The binder covers a surface of a betaproteobacterial response regulator made up of one helix face, the loops beside it and a short stretch near the C-terminus. Leucines, an isoleucine and a phenylalanine give this patch a nonpolar middle, with polar and charged side chains around the edge. A 71-residue minibinder lays two helices across it.

Target sequence: MEWPRSPTEAARQRPIRVLLVEDSPLIRKHLVALLEDSEGINVSDEVDTEAAAIAALDSNSFDAAVVDLQLREGSGFGVLQHLKRHYPDVLAVVLTNSNTPAMRARSLALGAHHFLDKSSEFDRVAELLEALR

Starting binder sequence: SEAERYRAFLKENRRELFNLIEMAKFFKARIEALGGGATPNLLRVYAAALKDIPATKREIRKHKVMLRRAQ

Predicted complex (target, then binder):
Amino acid sequence: MEWPRSPTEAARQRPIRVLLVEDSPLIRKHLVALLEDSEGINVSDEVDTEAAAIAALDSNSFDAAVVDLQLREGSGFGVLQHLKRHYPDVLAVVLTNSNTPAMRARSLALGAHHFLDKSSEFDRVAELLEALR
Amino acid sequence: SEAERYRAFLKENRRELFNLIEMAKFFKARIEALGGGATPNLLRVYAAALKDIPATKREIRKHKVMLRRAQ
């Protein structure tokens, strides 16, 4: 049995491609800046509605989606359903101020891998995304 | 109604303000923990949060006046 590829030839990691689904342009600006402070994370698309999120998922490849449940039109639940049905390999992270136990349970049932409170846990998003590398 | 619109704007502004203050606390703590190693991007986003907080407070004050006038 042969072990040895050289450890020094470890493949260079490509950036984690992220879809951000958030209805506040102000909060989106700061989340993008926070996430892209990591060299390994690229917020490649930003959208503010369920329909736009689904269109982005259908048009581009992503490693992760960061999804607010409350959107300008539609809801993050529709995005989670689409992810579970069509893109199960995309890491689904809910980041929302709608943080009741019912919203958490519904999000997890719809396939969210993580459910985070936007006001107190936004810093964990970068950690979760970096773990994909 | 016009009053309902301004109540909705205020609800959103207050939510944004709360999130901005928490983000600014995080950025400050991260900059301090890095002890001079903070990236230019991290410093820039902290400064932007510090600027956006009083701007959001001004929007809240304006919307409070507009709500009062609409009632």

All structures and outcomes here come from computer prediction, and none has been measured at the bench. Each variant adds one binder mutation to the template, meaning the best design so far.

## Variant 1: A49→T

With A49→T, predicted binding is sharply reduced. A49, on the binder's second helix, only grazes target H30. Threonine adds a branch and a hydroxyl close to the backbone and suits a helix less well than alanine, so crowding or helix strain could be responsible. The variant cannot be placed on the target with confidence, which leaves both ideas untested.

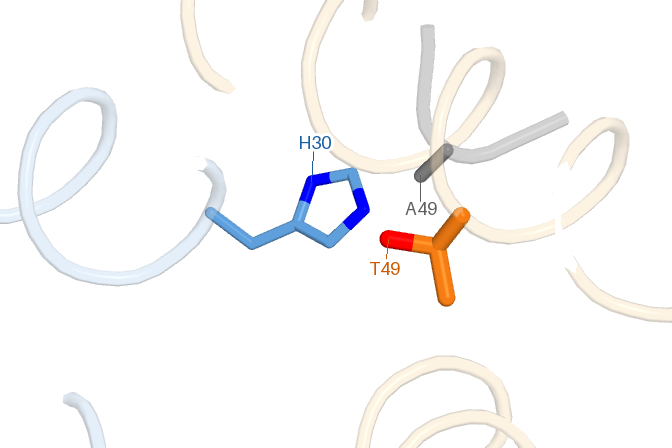
Binder mutation A49→T beside target H30, with the old side chain in gray, the new one in orange and the target residue in blue. These views use one predicted model apiece and draw its polar contacts as dashes; the text follows the consensus of the predictions, so the two can differ.

## Variant 2: N41→I

N41→I comes out far behind the starting design in the prediction. N41, near the beginning of helix 2, forms a hydrogen bond to the backbone of target A33. An isoleucine side chain cannot make that bond, which is a plausible cause, although the variant's modelled complex is too uncertain to read contacts from.

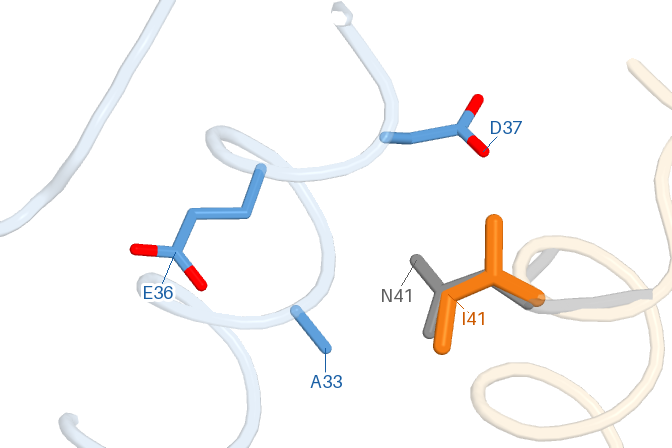
N41→I laid onto the earlier design's pose, with target A33, E36 and D37.

## Variant 3: R15→A

Predicted binding is improved by R15→A, and this variant becomes the template. On helix 1, R15 forms a salt bridge with target D23 but also sits near the positive charge of target K118. Alanine gives up both interactions and just brushes target N97, while binder E16 loses contact with target L26. Apparently the salt bridge does not repay the cost of holding a long, positive side chain beside a lysine.

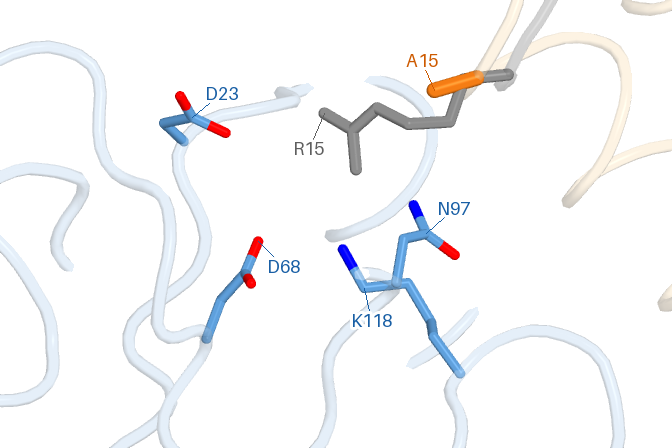
R15→A among target D23, D68, N97 and K118.

## Variant 4: N41→D

Computed binding goes down steeply with N41→D. Aspartate is nearly the same shape as asparagine, yet the hydrogen bond to the target A33 backbone disappears and no lasting contact replaces it. Neither aspartate nor isoleucine has a side-chain hydrogen bond donor, which suggests that the amide NH2 is what matters. A negative charge near target D37 may add to the penalty.

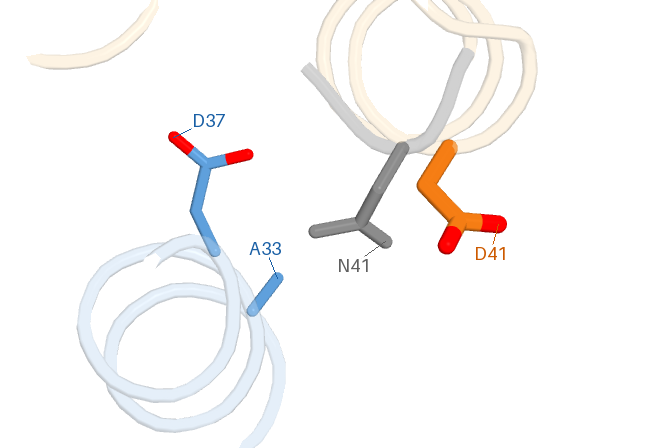
N41→D next to target A33 and D37.

## Variant 5: T39→K

The T39→K variant scores below the template. T39 lies in the loop between the binder's helices and, in this template, makes only light contact with target D37. Lysine might look like a natural partner for that acid, but it settles on no target residue. A flexible side chain at the rim may simply stay in solvent, and the contacts say little more about the drop.

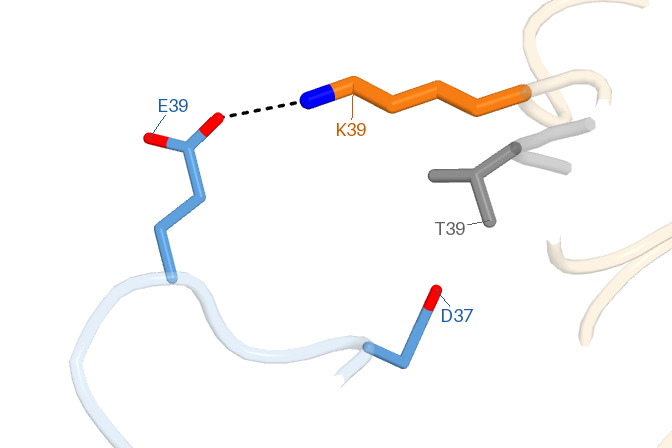
T39→K with target D37 and E39.

## Variant 6: D52→V

D52→V is predicted to bind much worse. From helix 2, D52 rests against target L26, forms a salt bridge with target K29 and hydrogen bonds to target H30. Valine still touches L26 and H30 but makes neither polar interaction. On helix 1, E12 also loses a salt bridge to target R72, and E16 its packing against target S24. Nonpolar contact seems a poor substitute for a well-placed carboxylate here.

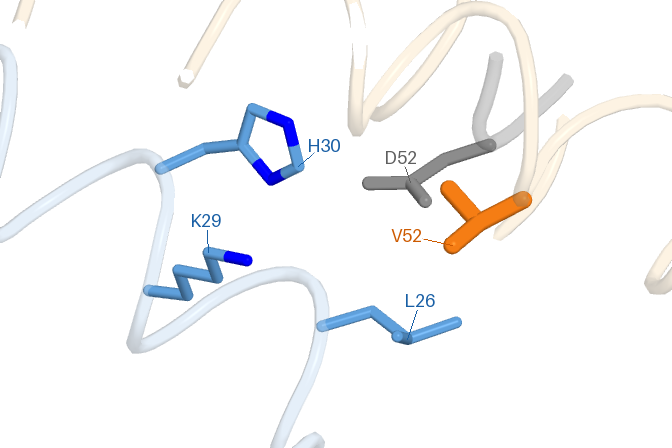
D52→V facing target L26, K29 and H30.

## Variant 7: E16→Y

E16→Y greatly reduces predicted binding. In the template, this helix 1 glutamate hydrogen bonds to target S24 and lies against both that serine and target I27. A rigid aromatic ring probably cannot reproduce that arrangement, but the prediction gives no dependable placement from which to judge the tyrosine's contacts.

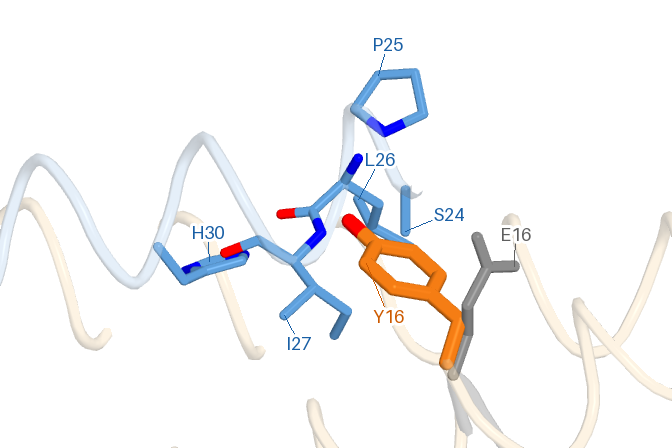
E16→Y superimposed on the earlier design's pose, near target S24, P25, L26, I27 and H30.

## Variant 8: N19→F

N19→F comes out ahead in the prediction and joins R15→A in the template. From the middle of helix 1, the asparagine leans only on target K118. Phenylalanine keeps that contact and reaches target I27, H30, L31 and F122. Nearby, binder E16 regains target L26, and binder M23 gives up target L31. The likely explanation is that the ring fills a largely hydrophobic pocket that the small amide leaves open.

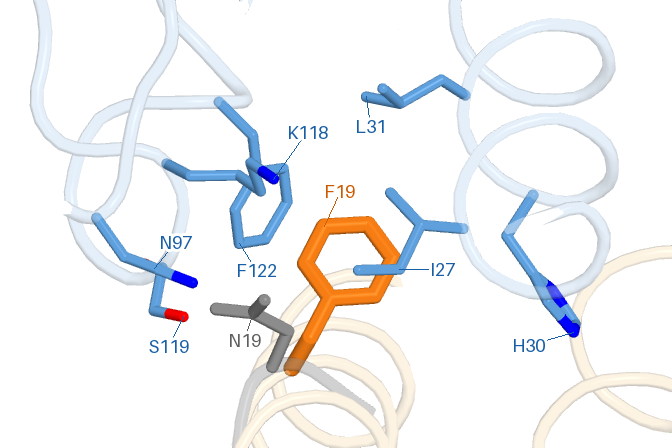
N19→F surrounded by target residues including I27, H30, L31, K118 and F122.

## Variant 9: A48→K

A48→K scores far below the new template. A48 on helix 2 sits just within reach of target H30, and lysine presses against that histidine more fully. More contact need not be favorable contact: the lysine may crowd H30 or bring an unwelcome positive charge toward target K29. The contacts alone do not settle the cause.

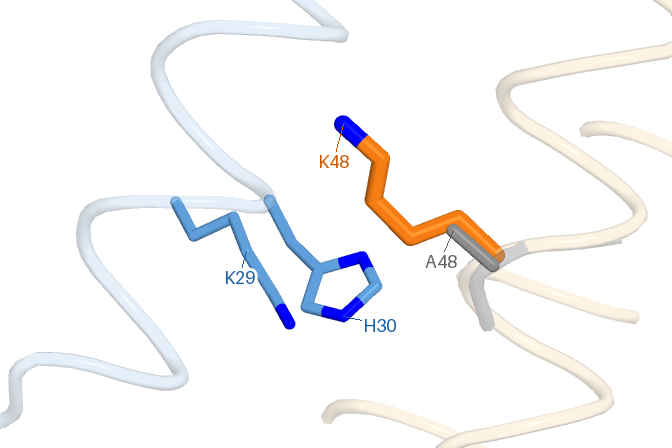
A48→K alongside target K29 and H30.

## Variant 10: F19→V

Computed binding goes down with F19→V, so phenylalanine stays. Valine holds on to target I27 and K118 and picks up S119, but no longer reaches target H30, L31 or F122. Binder M23 returns to target L31 while losing H30. Being hydrophobic appears to be only part of the requirement at position 19, where the side chain also needs enough size to span the pocket.

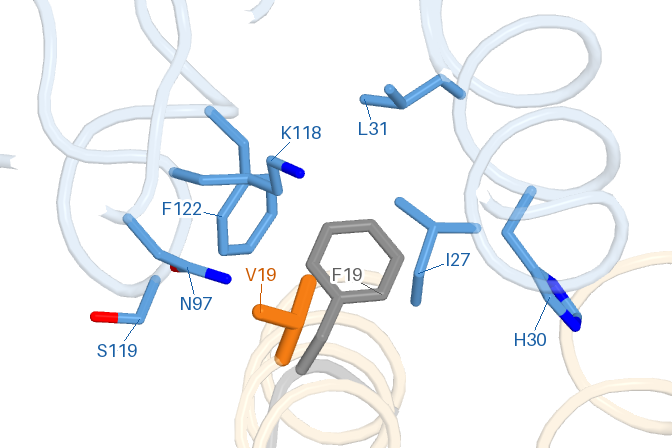
F19→V with target residues including I27, L31, K118, S119 and F122.

## Variant 11: F9→K

Predicted binding is essentially unchanged by F9→K, and the template keeps F9. Neither side chain makes a consistent target contact from this early part of helix 1, which fits the tolerance for so large a change in chemistry. Binder F19 loses its contact with target H30 at no evident cost.

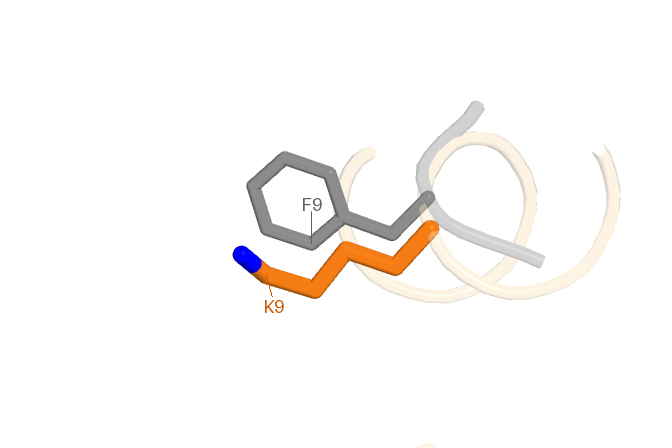
F9→K on the binder, with no target residue close enough to be drawn.

## Variant 12: L20→G

L20→G falls far behind in the prediction. L20 on helix 1 sits against target L26 and H30, whereas glycine retains only a trace of contact with H30. Elsewhere, binder E22, F27 and R30 gain contacts with target F122, A33 and D37 respectively, and binder N41 loses the hydrogen bond it makes to D37 in this template. Removing the leucine probably leaves a gap in the interface, and glycine may loosen the helix as well.

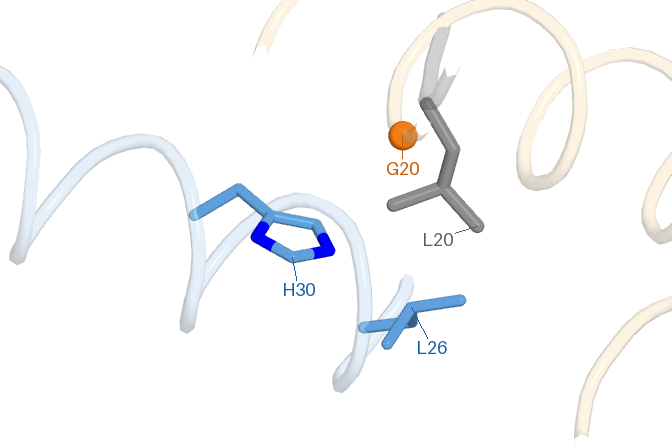
L20→G opposite target L26 and H30.

## Variant 13: A15→T

A15→T scores about level with the template and is not carried forward. Like alanine, threonine only skims target N97. This is consistent with the gain from R15→A coming from removal of the arginine, since either small, uncharged residue serves.

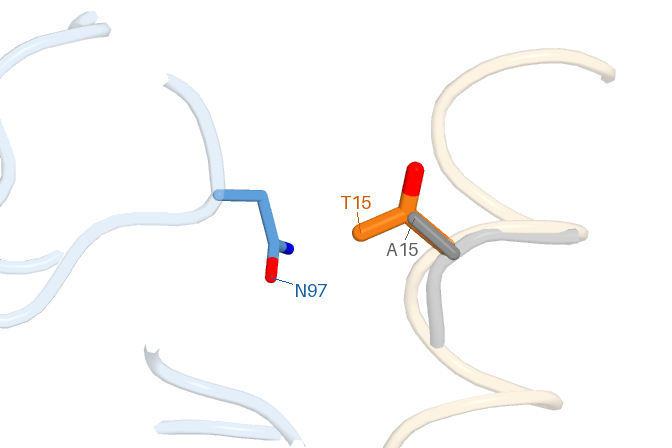
A15→T beside target N97.

## Variant 14: E12→H

With E12→H, computed binding holds steady, and E12 stays. This helix 1 position is on the fringe of the interface, where a glancing contact with target S24 is exchanged for one with target D23. In the starting design E12 is close to the like charge of D23, but removing the binder's acid brings no clear benefit here.

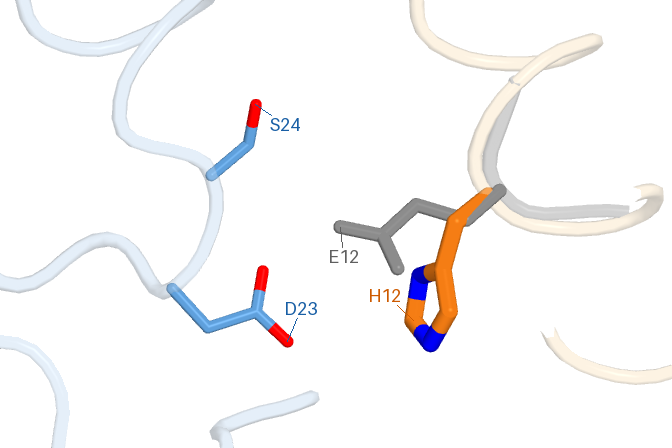
E12→H near target D23 and S24.

## Variant 15: F19→Y

F19→Y is predicted to bind far worse than the template. Tyrosine keeps the contacts with target I27, L31, K118 and F122 but loses H30, and binder N41 loses its hydrogen bond to target D37. The H30 contact is an unlikely explanation, since it also vanishes with F9→K. More plausibly, the added hydroxyl is costly to bury in a nonpolar pocket or nudges the binder out of position.

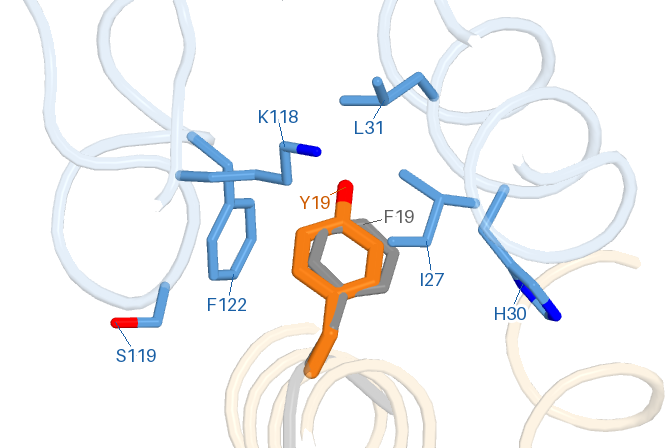
F19→Y among target I27, H30, L31, K118, S119 and F122.

## Variant 16: E16→L

E16→L brings a large drop in computed binding. Leucine preserves the contacts with target L26 and I27, but both the hydrogen bond and the packing with target S24 are gone. Binder L20 also loses target L26, while binder E22 gains target F122. Together with E16→Y, this suggests that position 16 needs the carboxylate's bond to S24 as well as contact with the nonpolar residues beside it.

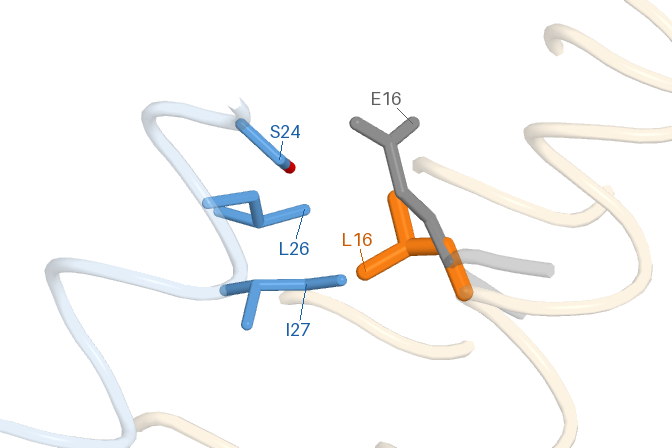
E16→L with target S24, L26 and I27.

## Variant 17: V45→M

Computed binding goes up with V45→M, which is carried into the template. Valine on helix 2 reaches only target A33, while methionine extends across target A33, L34 and D37. Its longer, flexible side chain probably follows the target helix more closely, and methionine is also a better helix former. Binder F19 again loses target H30, another sign that this contact is dispensable.

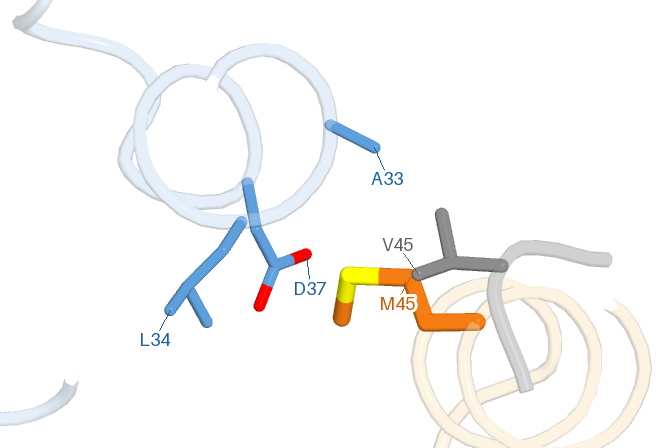
V45→M against target A33, L34 and D37.

## Variant 18: F26→K

F26→K leaves predicted binding about the same, so the template retains F26. From helix 1, the phenylalanine lies on target F122 and D123. Lysine keeps both contacts and adds a salt bridge to D123 and a hydrogen bond to the backbone of target S120, while binder M23 loses target L34. The new polar bonds may do no more than offset that loss and the cost of pulling charged groups out of water.

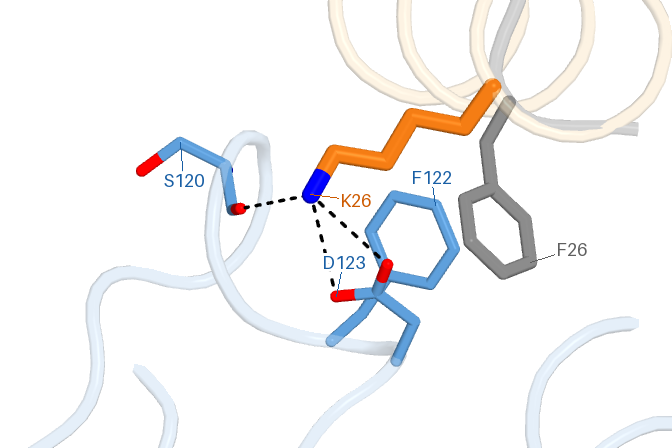
F26→K near target S120, F122 and D123.

## The best design and what the target favors

The best design of the series carries R15→A/N19→F/V45→M. It scores far above the start, and its interface is predicted with confidence.

Final binder sequence: SEAERYRAFLKENRAELFFLIEMAKFFKARIEALGGGATPNLLRMYAAALKDIPATKREIRKHKVMLRRAQ

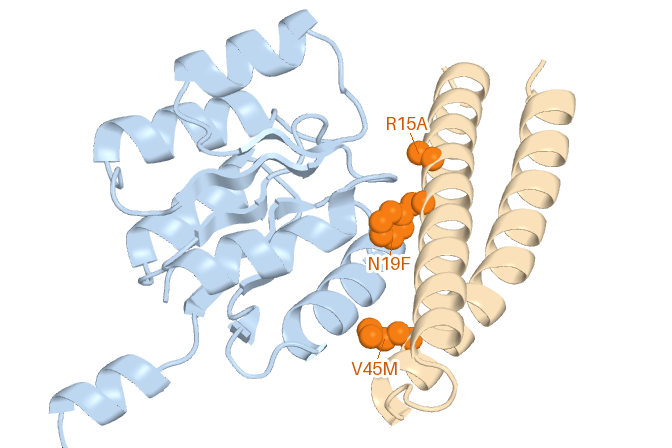
The whole final complex, with the target in pale blue, the binder in pale orange and the side chains of R15→A/N19→F/V45→M as orange spheres.

The predictions favor a hydrophobic center with closely matched side chains. Phenylalanine at binder position 19 spans target I27, L31, K118 and F122, and does better there than asparagine, valine or tyrosine. Leucine at 20 covers target L26 and H30, and methionine at 45 reaches along target A33, L34 and D37. Binder F18, E22, M23 and F27 also contact the target, though no variant tests them.

Around that center, the predictions favor keeping three polar binder residues: E16 for target S24, N41 as a hydrogen bond donor to target D37 or the A33 backbone, and D52 for target K29 and H30. Every replacement tried at these positions greatly reduces predicted binding. Position 15 does best small and uncharged, while positions 9, 12 and 26 each tolerate the one substitution tried.

On the same computed evidence, the binder should avoid arginine at 15, glycine at 20, lysine at 39, and larger residues such as lysine at 48 or threonine at 49 in place of the alanines facing target H30.